The target is a CHRD domain-containing protein from Variovorax.

Target sequence: MPDPARPTLRRRIALFGAALAALAAAGCSRVPRFGMSAPPTEPPSKEPPTWFVADCWLGTEDVVPPHKGKAGGSAAGTLTLATGVFEWRVNAARLSGPATVVGFYGPAATGSNGPLAIQLPLPSEGEPRNDGTGAGYERTGTNRLTPAQMADLMAGLWYVSVSTQAWPGGEVRGQLKRSTWGVHGG

Starting minibinder sequence: SEKEYREVKKEANKVLINAIFGSEPLEYHANQLLKVIEKAKKLVKGESKDLEALLAFVEKQVEKGPKNSKELDELLSFVEDIIDELEELAAQ

Predicted structure:
Amino acid sequence: MPDPARPTLRRRIALFGAALAALAAAGCSRVPRFGMSAPPTEPPSKEPPTWFVADCWLGTEDVVPPHKGKAGGSAAGTLTLATGVFEWRVNAARLSGPATVVGFYGPAATGSNGPLAIQLPLPSEGEPRNDGTGAGYERTGTNRLTPAQMADLMAGLWYVSVSTQAWPGGEVRGQLKRSTWGVHGG
Amino acid sequence: SEKEYREVKKEANKVLINAIFGSEPLEYHANQLLKVIEKAKKLVKGESKDLEALLAFVEKQVEKGPKNSKELDELLSFVEDIIDELEELAAQ
Repeated sequence: MPDPARPTLRRRIALFGAALAALAAAGCSRVPRFGMSAPPTEPPSKEPPTWFVADCWLGTEDVVPPHKGKAGGSAAGTLTLATGVFEWRVNAARLSGPATVVGFYGPAATGSNGPLAIQLPLPSEGEPRNDGTGAGYERTGTNRLTPAQMADLMAGLWYVSVSTQAWPGGEVRGQLKRSTWGVHGG
Repeated sequence: SEKEYREVKKEANKVLINAIFGSEPLEYHANQLLKVIEKAKKLVKGESKDLEALLAFVEKQVEKGPKNSKELDELLSFVEDIIDELEELAAQ
């Protein structure tokens, strides 16, 4: 379905090349990491783990049902097993508009929708944006999980979802899985 | 295949999110984009000469070194658009 008001991909790339010639900016600014505590680095050990680390990428193709779009994001968290304290971060970019609901959902496996388990704070003015091409979301926080929530998270039954007005059932979603050392393909 | 298009688009998204929210130098992100472009080249090869040419131009711009994260984001968006257009052509 062609849209004559929208420039073609070829024309957009040509305009980008011309803009490059006009912008001779200095090198990269230093970008601080947002403030999530990393778990300690430990030597290899046979002791039971003291925390559970989960992460995921958020995408439009992971929403149920999936949709096409350029929005994306990431999430991670560290669960301290002795206390149930879950420290997390969630970010998203290229959203169609401001987030309306952001949360951890579950229990649900990939491909199924589940109930909201924890609702996260909504963005305030000045949240990061993809250079004006979309809205963003960026938050860190801490919640104490119930034993059932801990079990769901550790079983891979929690997902992150960012909803917007255009996508009230979720614009981007990701299933929280054990970080780094998951050995299972897709 | 649709799986291969989806994988490339997921990799592109990871590069974008890391470039916006991460702390790595811009050169690191540009190198990650080149890896995405290498995968994209396999998908467009023999499928569309126009899209091959556009992707080669975008690759050249990445190799010159984007000056900031906005330029990197724009180059990444072009790669994603090329893949989307190829996917649409394959569906006809």

All structures and effects on binding here are computed predictions, not measurements.

## Design 1: Glu24Tyr

Glu24Tyr, in the loop after the binder's first helix, is predicted to be very harmful relative to the starting sequence, which serves as the first parent sequence. Glu24 has no lasting contact with the target, yet with tyrosine in its place the binder can no longer be positioned reliably.

The replacement removes a negative charge and adds a bulky ring in the vicinity of target Arg33. The loop may benefit from that charge or lack room for the ring, but the contacts do not explain so large an effect. Glu24 stays.

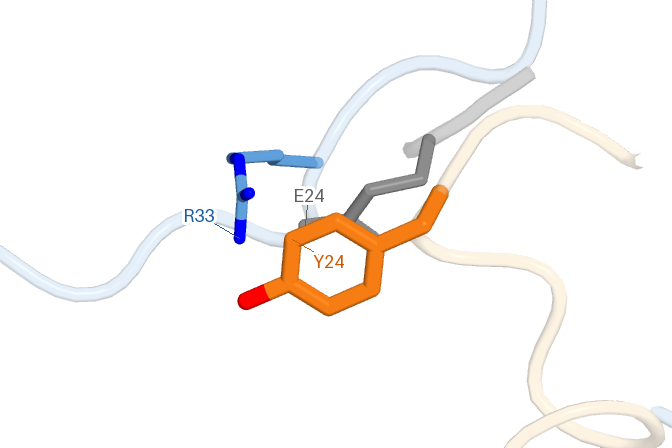
Glu24Tyr overlaid on the parent sequence's pose near target Arg33, with the old side chain in gray, the new one in orange and the target in blue. Only one of the repeated predictions is pictured each time, with dashes for its possible hydrogen bonds; some don't hold up in repeat predictions, and the text doesn't count them.

## Design 2: Asn13Ile

With Asn13Ile in helix 1, the modelled interaction gets much weaker. In the parent sequence, binder Asn13 forms a hydrogen bond to the backbone of target Leu58. The isoleucine variant has no dependable binding mode.

The two side chains are similar in size, but only asparagine's can donate or accept a hydrogen bond. Isoleucine probably covers a polar stretch of target backbone without giving it a partner. The replacement is not kept.

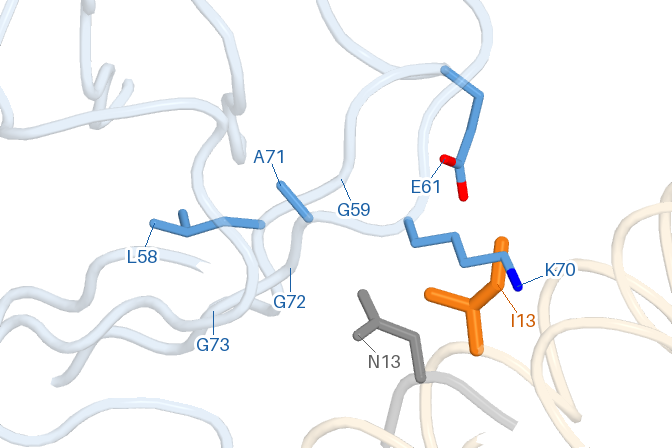
Asn13Ile overlaid on the parent sequence's pose, with target Leu58, Gly59, Glu61 and Lys70 through Gly73.

## Design 3: Phe78Lys

Phe78Lys, in helix 4, is predicted to be harmful. The ring of binder Phe78 rests against Arg12, Ile13 and Phe16 on a target helix. Lysine keeps no consistent contact with the target, and the binder adopts a different pose.

Target Ile13 and Phe16 offer a hydrophobic surface, and Arg12 carries a positive charge. A lysine is likely a poor match on both grounds, since its tip prefers water and is itself positive. The parent sequence keeps Phe78.

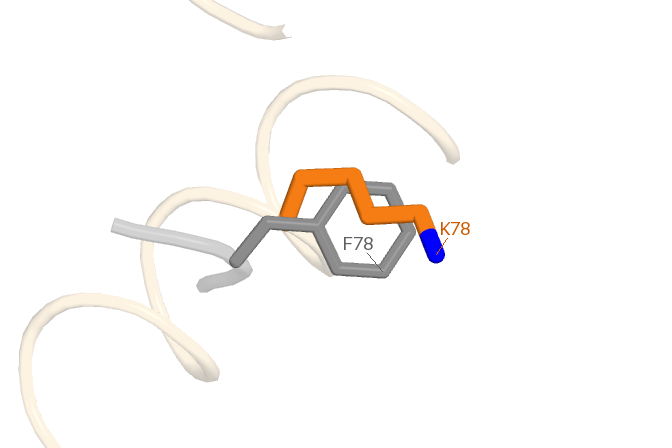
Phe78Lys with the parent binder overlaid on the new pose, where no target residue is near enough to be drawn.

## Design 4: Leu76Gly

The modelled interaction gets weaker with Leu76Gly, also in helix 4. Leu76 only grazes target Arg94, and glycine makes no regular contact, but the pose shifts. Binder Leu16 loses its packing with target Arg94, binder Lys70 leaves target Asp131, and the salt bridge from binder Asp81 to target Lys70 breaks. Binder Glu80 gains packing with target Arg94, while binder Arg6 moves against the like-charged target Lys68.

These scattered changes suggest a supporting role for Leu76. Glycine removes hydrophobic bulk and makes a helix more flexible, which could misalign the residues that do meet the target. Leu76 is retained.

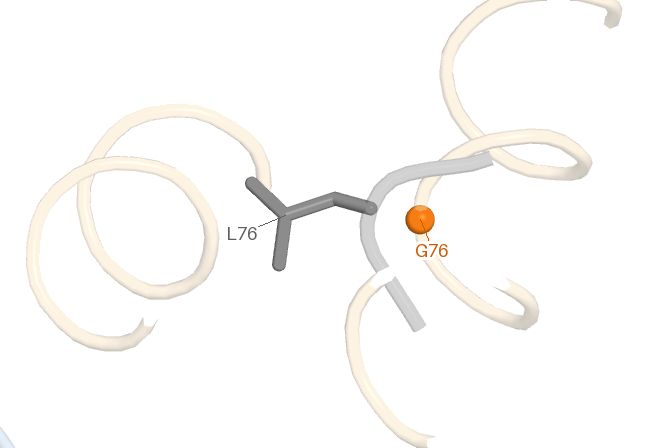
Leu76Gly with the parent binder overlaid on the new pose and no target residue within drawing range.

## Design 5: Lys14Val

Lys14Val, in helix 1, makes the modelled interaction far weaker. Binder Lys14 lies against target Trp57, whereas the valine variant cannot be placed on the target with confidence.

Lysine has a long hydrocarbon stem that can cover an aromatic ring while its charged end stays in water. Valine may be too short to do this, and its branching next to the backbone is less favorable in a helix. Either effect could contribute. The parent sequence is unchanged.

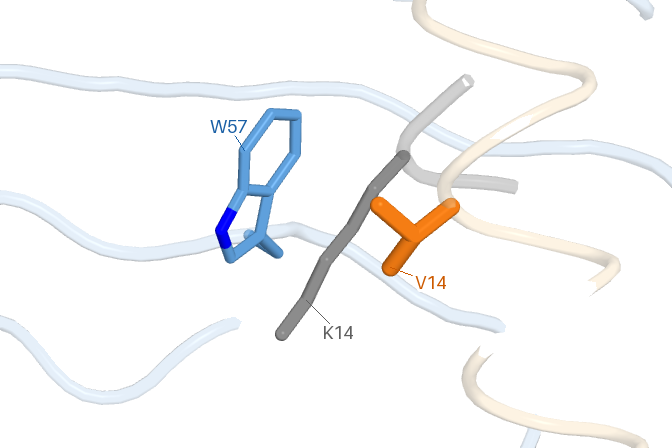
Lys14Val overlaid on the parent sequence's pose beside target Trp57.

## Design 6: Ser69Ile

Ser69Ile, near the start of helix 4, is predicted to be very helpful. The position itself is only lightly engaged: serine brushes target Asp131, and isoleucine brushes Thr133 in the same target loop. Elsewhere, binder Asn13 gains a hydrogen bond to the backbone of target Lys70, binder Ile20 meets target Thr133, and binder Gln61 meets target Phe16. Binder Lys70 loses its contact with target Asp131.

The direct contact seems too slight to account for the gain. More plausibly, a larger nonpolar side chain here helps seat the binder so that several regions fit better at once. Ser69Ile is carried forward in the new parent sequence.

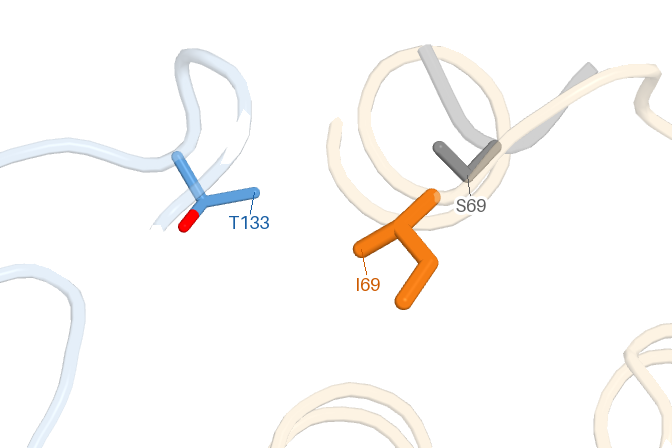
Ser69Ile next to target Thr133.

## Design 7: Leu16Ile

Adding Leu16Ile in helix 1 makes the modelled interaction stronger. Both leucine and isoleucine sit against target Arg94, so the position keeps its partner. One helical turn away, binder Ile20 gains contact with target Ala93. Binder Arg6 no longer touches target Glu61, and a backbone hydrogen bond between binder Asp73 and target Arg94 disappears.

Leucine and isoleucine are isomers that differ in where they branch. The benefit is therefore probably one of shape, with helix 1 fitting more closely around target Ala93 and Arg94. The parent sequence becomes Leu16Ile/Ser69Ile.

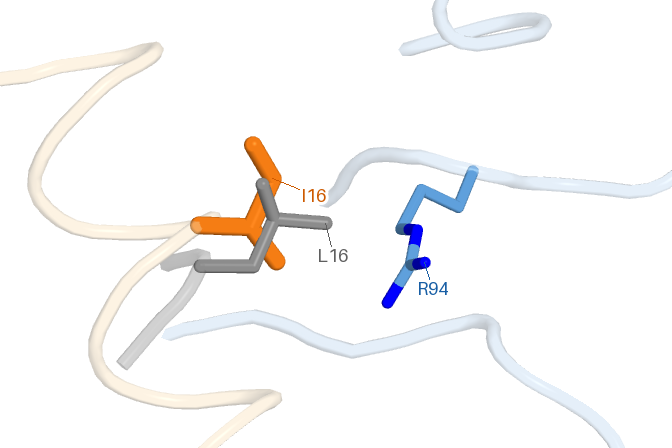
Leu16Ile alongside target Arg94.

## Design 8: Asn31Lys

Asn31Lys, in helix 2, is predicted to be harmless, with no clear gain. Binder Asn31 skims Val31, Pro32 and Arg33 in a target loop, and lysine forms no persistent contact there. Binder Arg6 regains target Glu61, while binder Phe57 loses target Gly17.

The asparagine's glancing contacts appear to contribute little, and a flexible lysine can presumably turn toward water. The replacement is not carried forward.

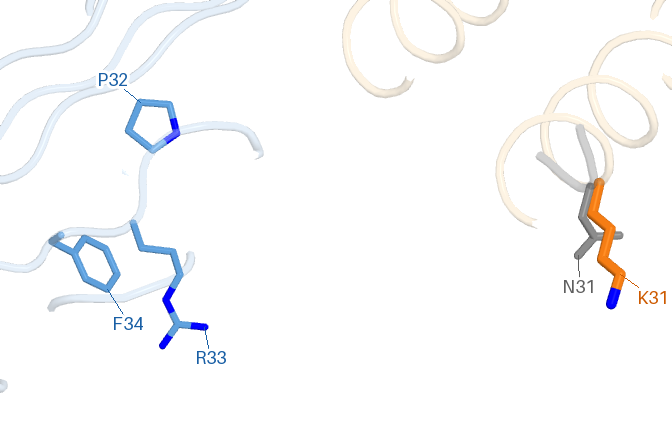
Asn31Lys with target Pro32, Arg33 and Phe34.

## Design 9: Leu76Lys

With Leu76Lys in helix 4, the modelled interaction becomes much weaker. Binder Leu76 makes only marginal contact with target Arg94, but the lysine variant yields no trustworthy pose.

The new positive charge would lie near target Arg94 and Lys70, where repulsion is plausible. Since glycine is also predicted to be harmful, the shared problem may be the loss of leucine's hydrophobic support, with charge adding a further penalty here. The parent sequence keeps Leu76.

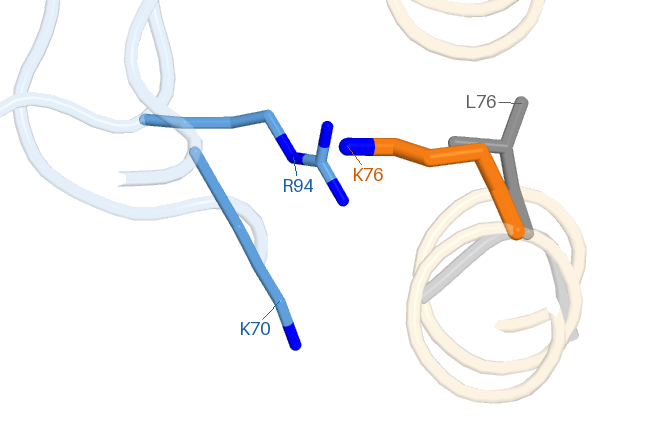
Leu76Lys overlaid on the parent sequence's pose near target Lys70 and Arg94.

## Design 10: Glu80Arg

Glu80Arg, a charge reversal in helix 4, is predicted to be very harmful. Binder Glu80 lies against target Lys70 and forms a salt bridge with target Arg94. Arginine still touches that lysine and adds a hydrogen bond to the backbone of target Gly69, but it places a positive charge beside Arg94.

Binder Asp81 also loses its salt bridge to target Lys70, and binder Asn13 trades its hydrogen bond with that residue's backbone for one with target Arg94. Binder Lys9 is no longer close to the like-charged target Lys68. The gains apparently cannot offset turning attraction into repulsion at this basic patch, and Glu80 stays.

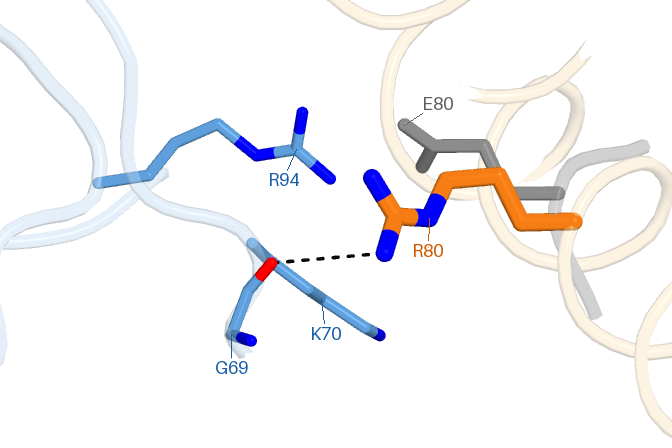
Glu80Arg among target Gly69, Lys70 and Arg94.

## Design 11: Glu80His

Glu80His, at the same helix 4 position, leaves the modelled interaction far weaker than that of the parent sequence. Histidine preserves the packing with target Lys70 but not the salt bridge to target Arg94. Binder Ser77 loses its hydrogen bond to target Lys70, and binder Ile20 loses target Ala93. In helix 1, Arg6 gains packing and a salt bridge with target Glu61, while Lys10 leaves Glu61 for a salt bridge with target Asp62.

Histidine is mostly uncharged at neutral pH, so avoiding repulsion does not seem to be enough. Together, the two replacements suggest that position 80 needs the negative charge itself. Neither is kept.

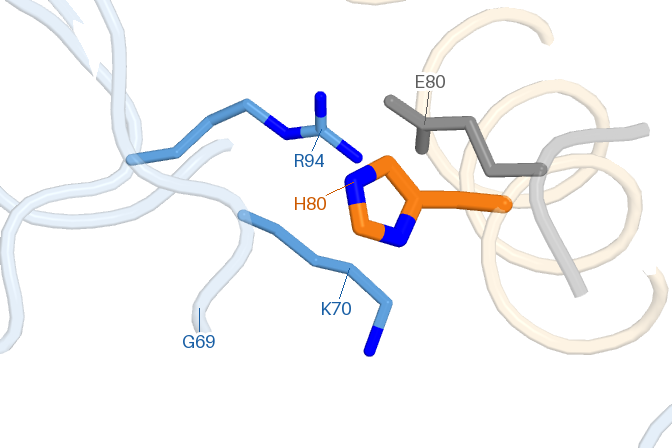
Glu80His with target Gly69, Lys70 and Arg94.

## Design 12: Leu34Asp

The modelled interaction is essentially unchanged by Leu34Asp in helix 2. Neither side chain holds a contact with the target. Elsewhere, binder Arg6 meets target Glu61, binder Ser77 settles against target Lys70, and the backbone hydrogen bond between binder Asp73 and target Arg94 returns. Binder Ile20 loses target Ala93.

Tolerance of such a large chemical change suggests that this position matters little to the interface, although it does not establish that the binder's own stability is unaffected. The parent sequence retains Leu34.

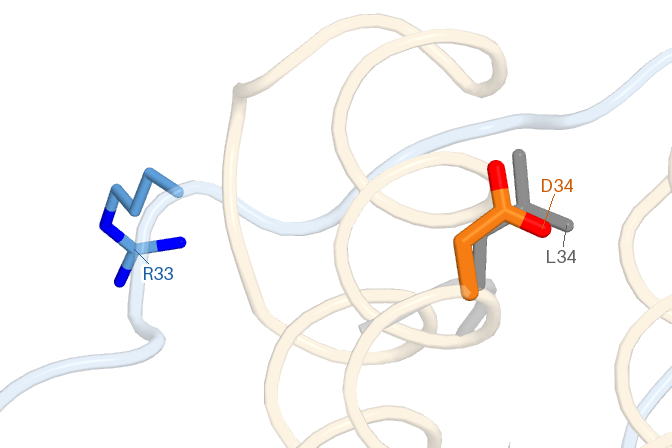
Leu34Asp with target Arg33.

## Design 13: Phe78Met

Phe78Met, in helix 4, is predicted to be harmless but no improvement. Methionine keeps phenylalanine's contacts with target Ile13 and Phe16 and gives up the one with target Arg12. That arginine gains a hydrogen bond with binder Ser77, and binder Glu85 forms a salt bridge with target Arg10.

Methionine and lysine are both long and flexible, yet only the nonpolar one holds this patch. Although they come from different parent sequences, the comparison suggests that hydrophobic character matters more here than an aromatic ring. Phe78 remains.

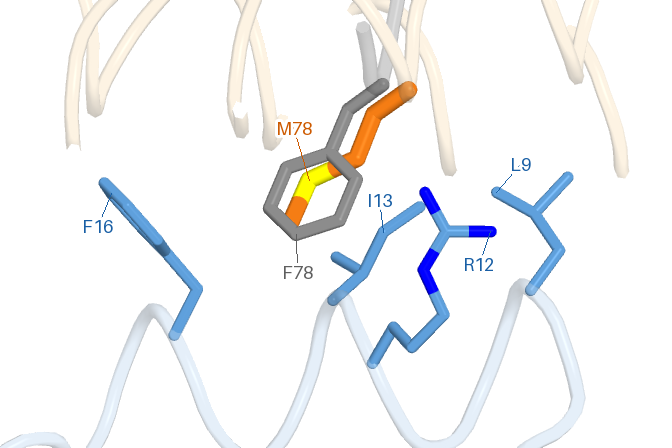
Phe78Met with target Leu9, Arg12, Ile13 and Phe16.

## Design 14: Glu71Trp

Glu71Trp, early in helix 4, weakens the modelled interaction. Binder Glu71 already touches target Phe16. Tryptophan keeps that contact and also reaches target Leu23, while binder Phe57 loses its contact with target Gly17.

Extra hydrophobic contact might be expected to help, so the contacts explain this result poorly. The large ring may disturb the fit of the target helix against binder helix 3, or the glutamate's charge may be useful. The replacement is dropped.

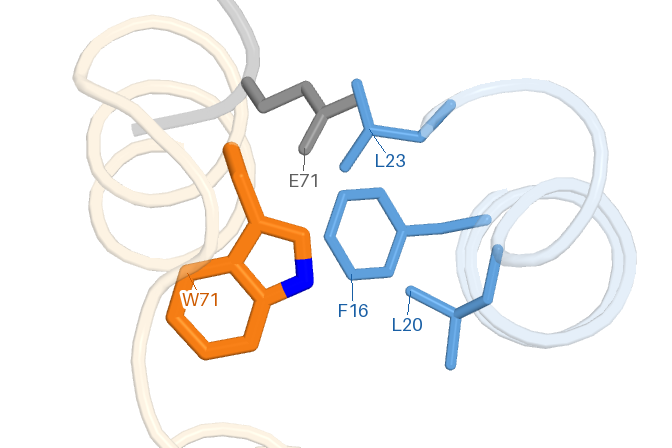
Glu71Trp beside target Phe16, Leu20 and Leu23.

## Design 15: Asp50Ser

Asp50Ser, in helix 3, makes no appreciable difference to the modelled interaction. Binder Asp50 forms a salt bridge with target Arg10, and serine forms a hydrogen bond to the same residue.

A neutral polar partner seems sufficient for this arginine. The contrast with binder position 80 suggests that salt bridges within one interface can differ greatly in importance. The parent sequence keeps Asp50.

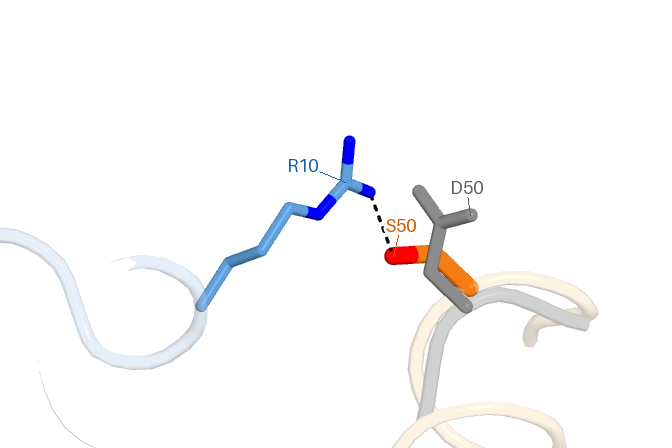
Asp50Ser next to target Arg10.

## The best design and what the predictions favor

The best design overall is Leu16Ile/Ser69Ile, from design 7. Its modelled interaction is far stronger than that of the starting sequence, and its interface is predicted with confidence.

Final sequence: SEKEYREVKKEANKVIINAIFGSEPLEYHANQLLKVIEKAKKLVKGESKDLEALLAFVEKQVEKGPKNIKELDELLSFVEDIIDELEELAAQ

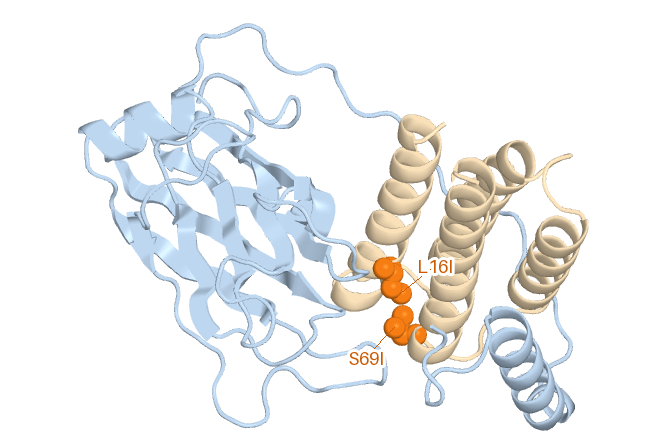
The whole final complex, with the target in pale blue, the binder in pale orange and the Leu16Ile/Ser69Ile side chains as orange spheres.

The predictions favor an interface carried mainly by binder helices 1 and 4. On helix 1, they favor a hydrogen-bonding side chain at position 13 for the target backbone, a long one at 14 for target Trp57, and isoleucine over leucine at 16 against target Arg94. Binder Ile17, Asn18, Ile20 and Phe21 extend this face across the target's strands, though they are not varied here.

On helix 4, the predictions favor isoleucine over serine at 69, leucine at 76, and a hydrophobic residue at 78, either phenylalanine or methionine, against target Ile13 and Phe16. They also favor glutamate at 80, which joins binder Asp73 and Asp81 in pairing with the target's basic Arg94, Lys70 and Arg12. Helix 3 adds packing against the target helix through Leu54, Phe57, Val58 and Gln61. Binder positions 31, 34 and 50 each tolerate the one alternative tried.

The predictions argue against positive charge at binder positions 76, 78 and 80, glycine at 76, histidine at 80, branched nonpolar residues at 13 and 14, and large aromatics in place of Glu24 or Glu71. Positions with little or no direct contact deserve care too, since replacements at 24, 69 and 76 produce large predicted effects.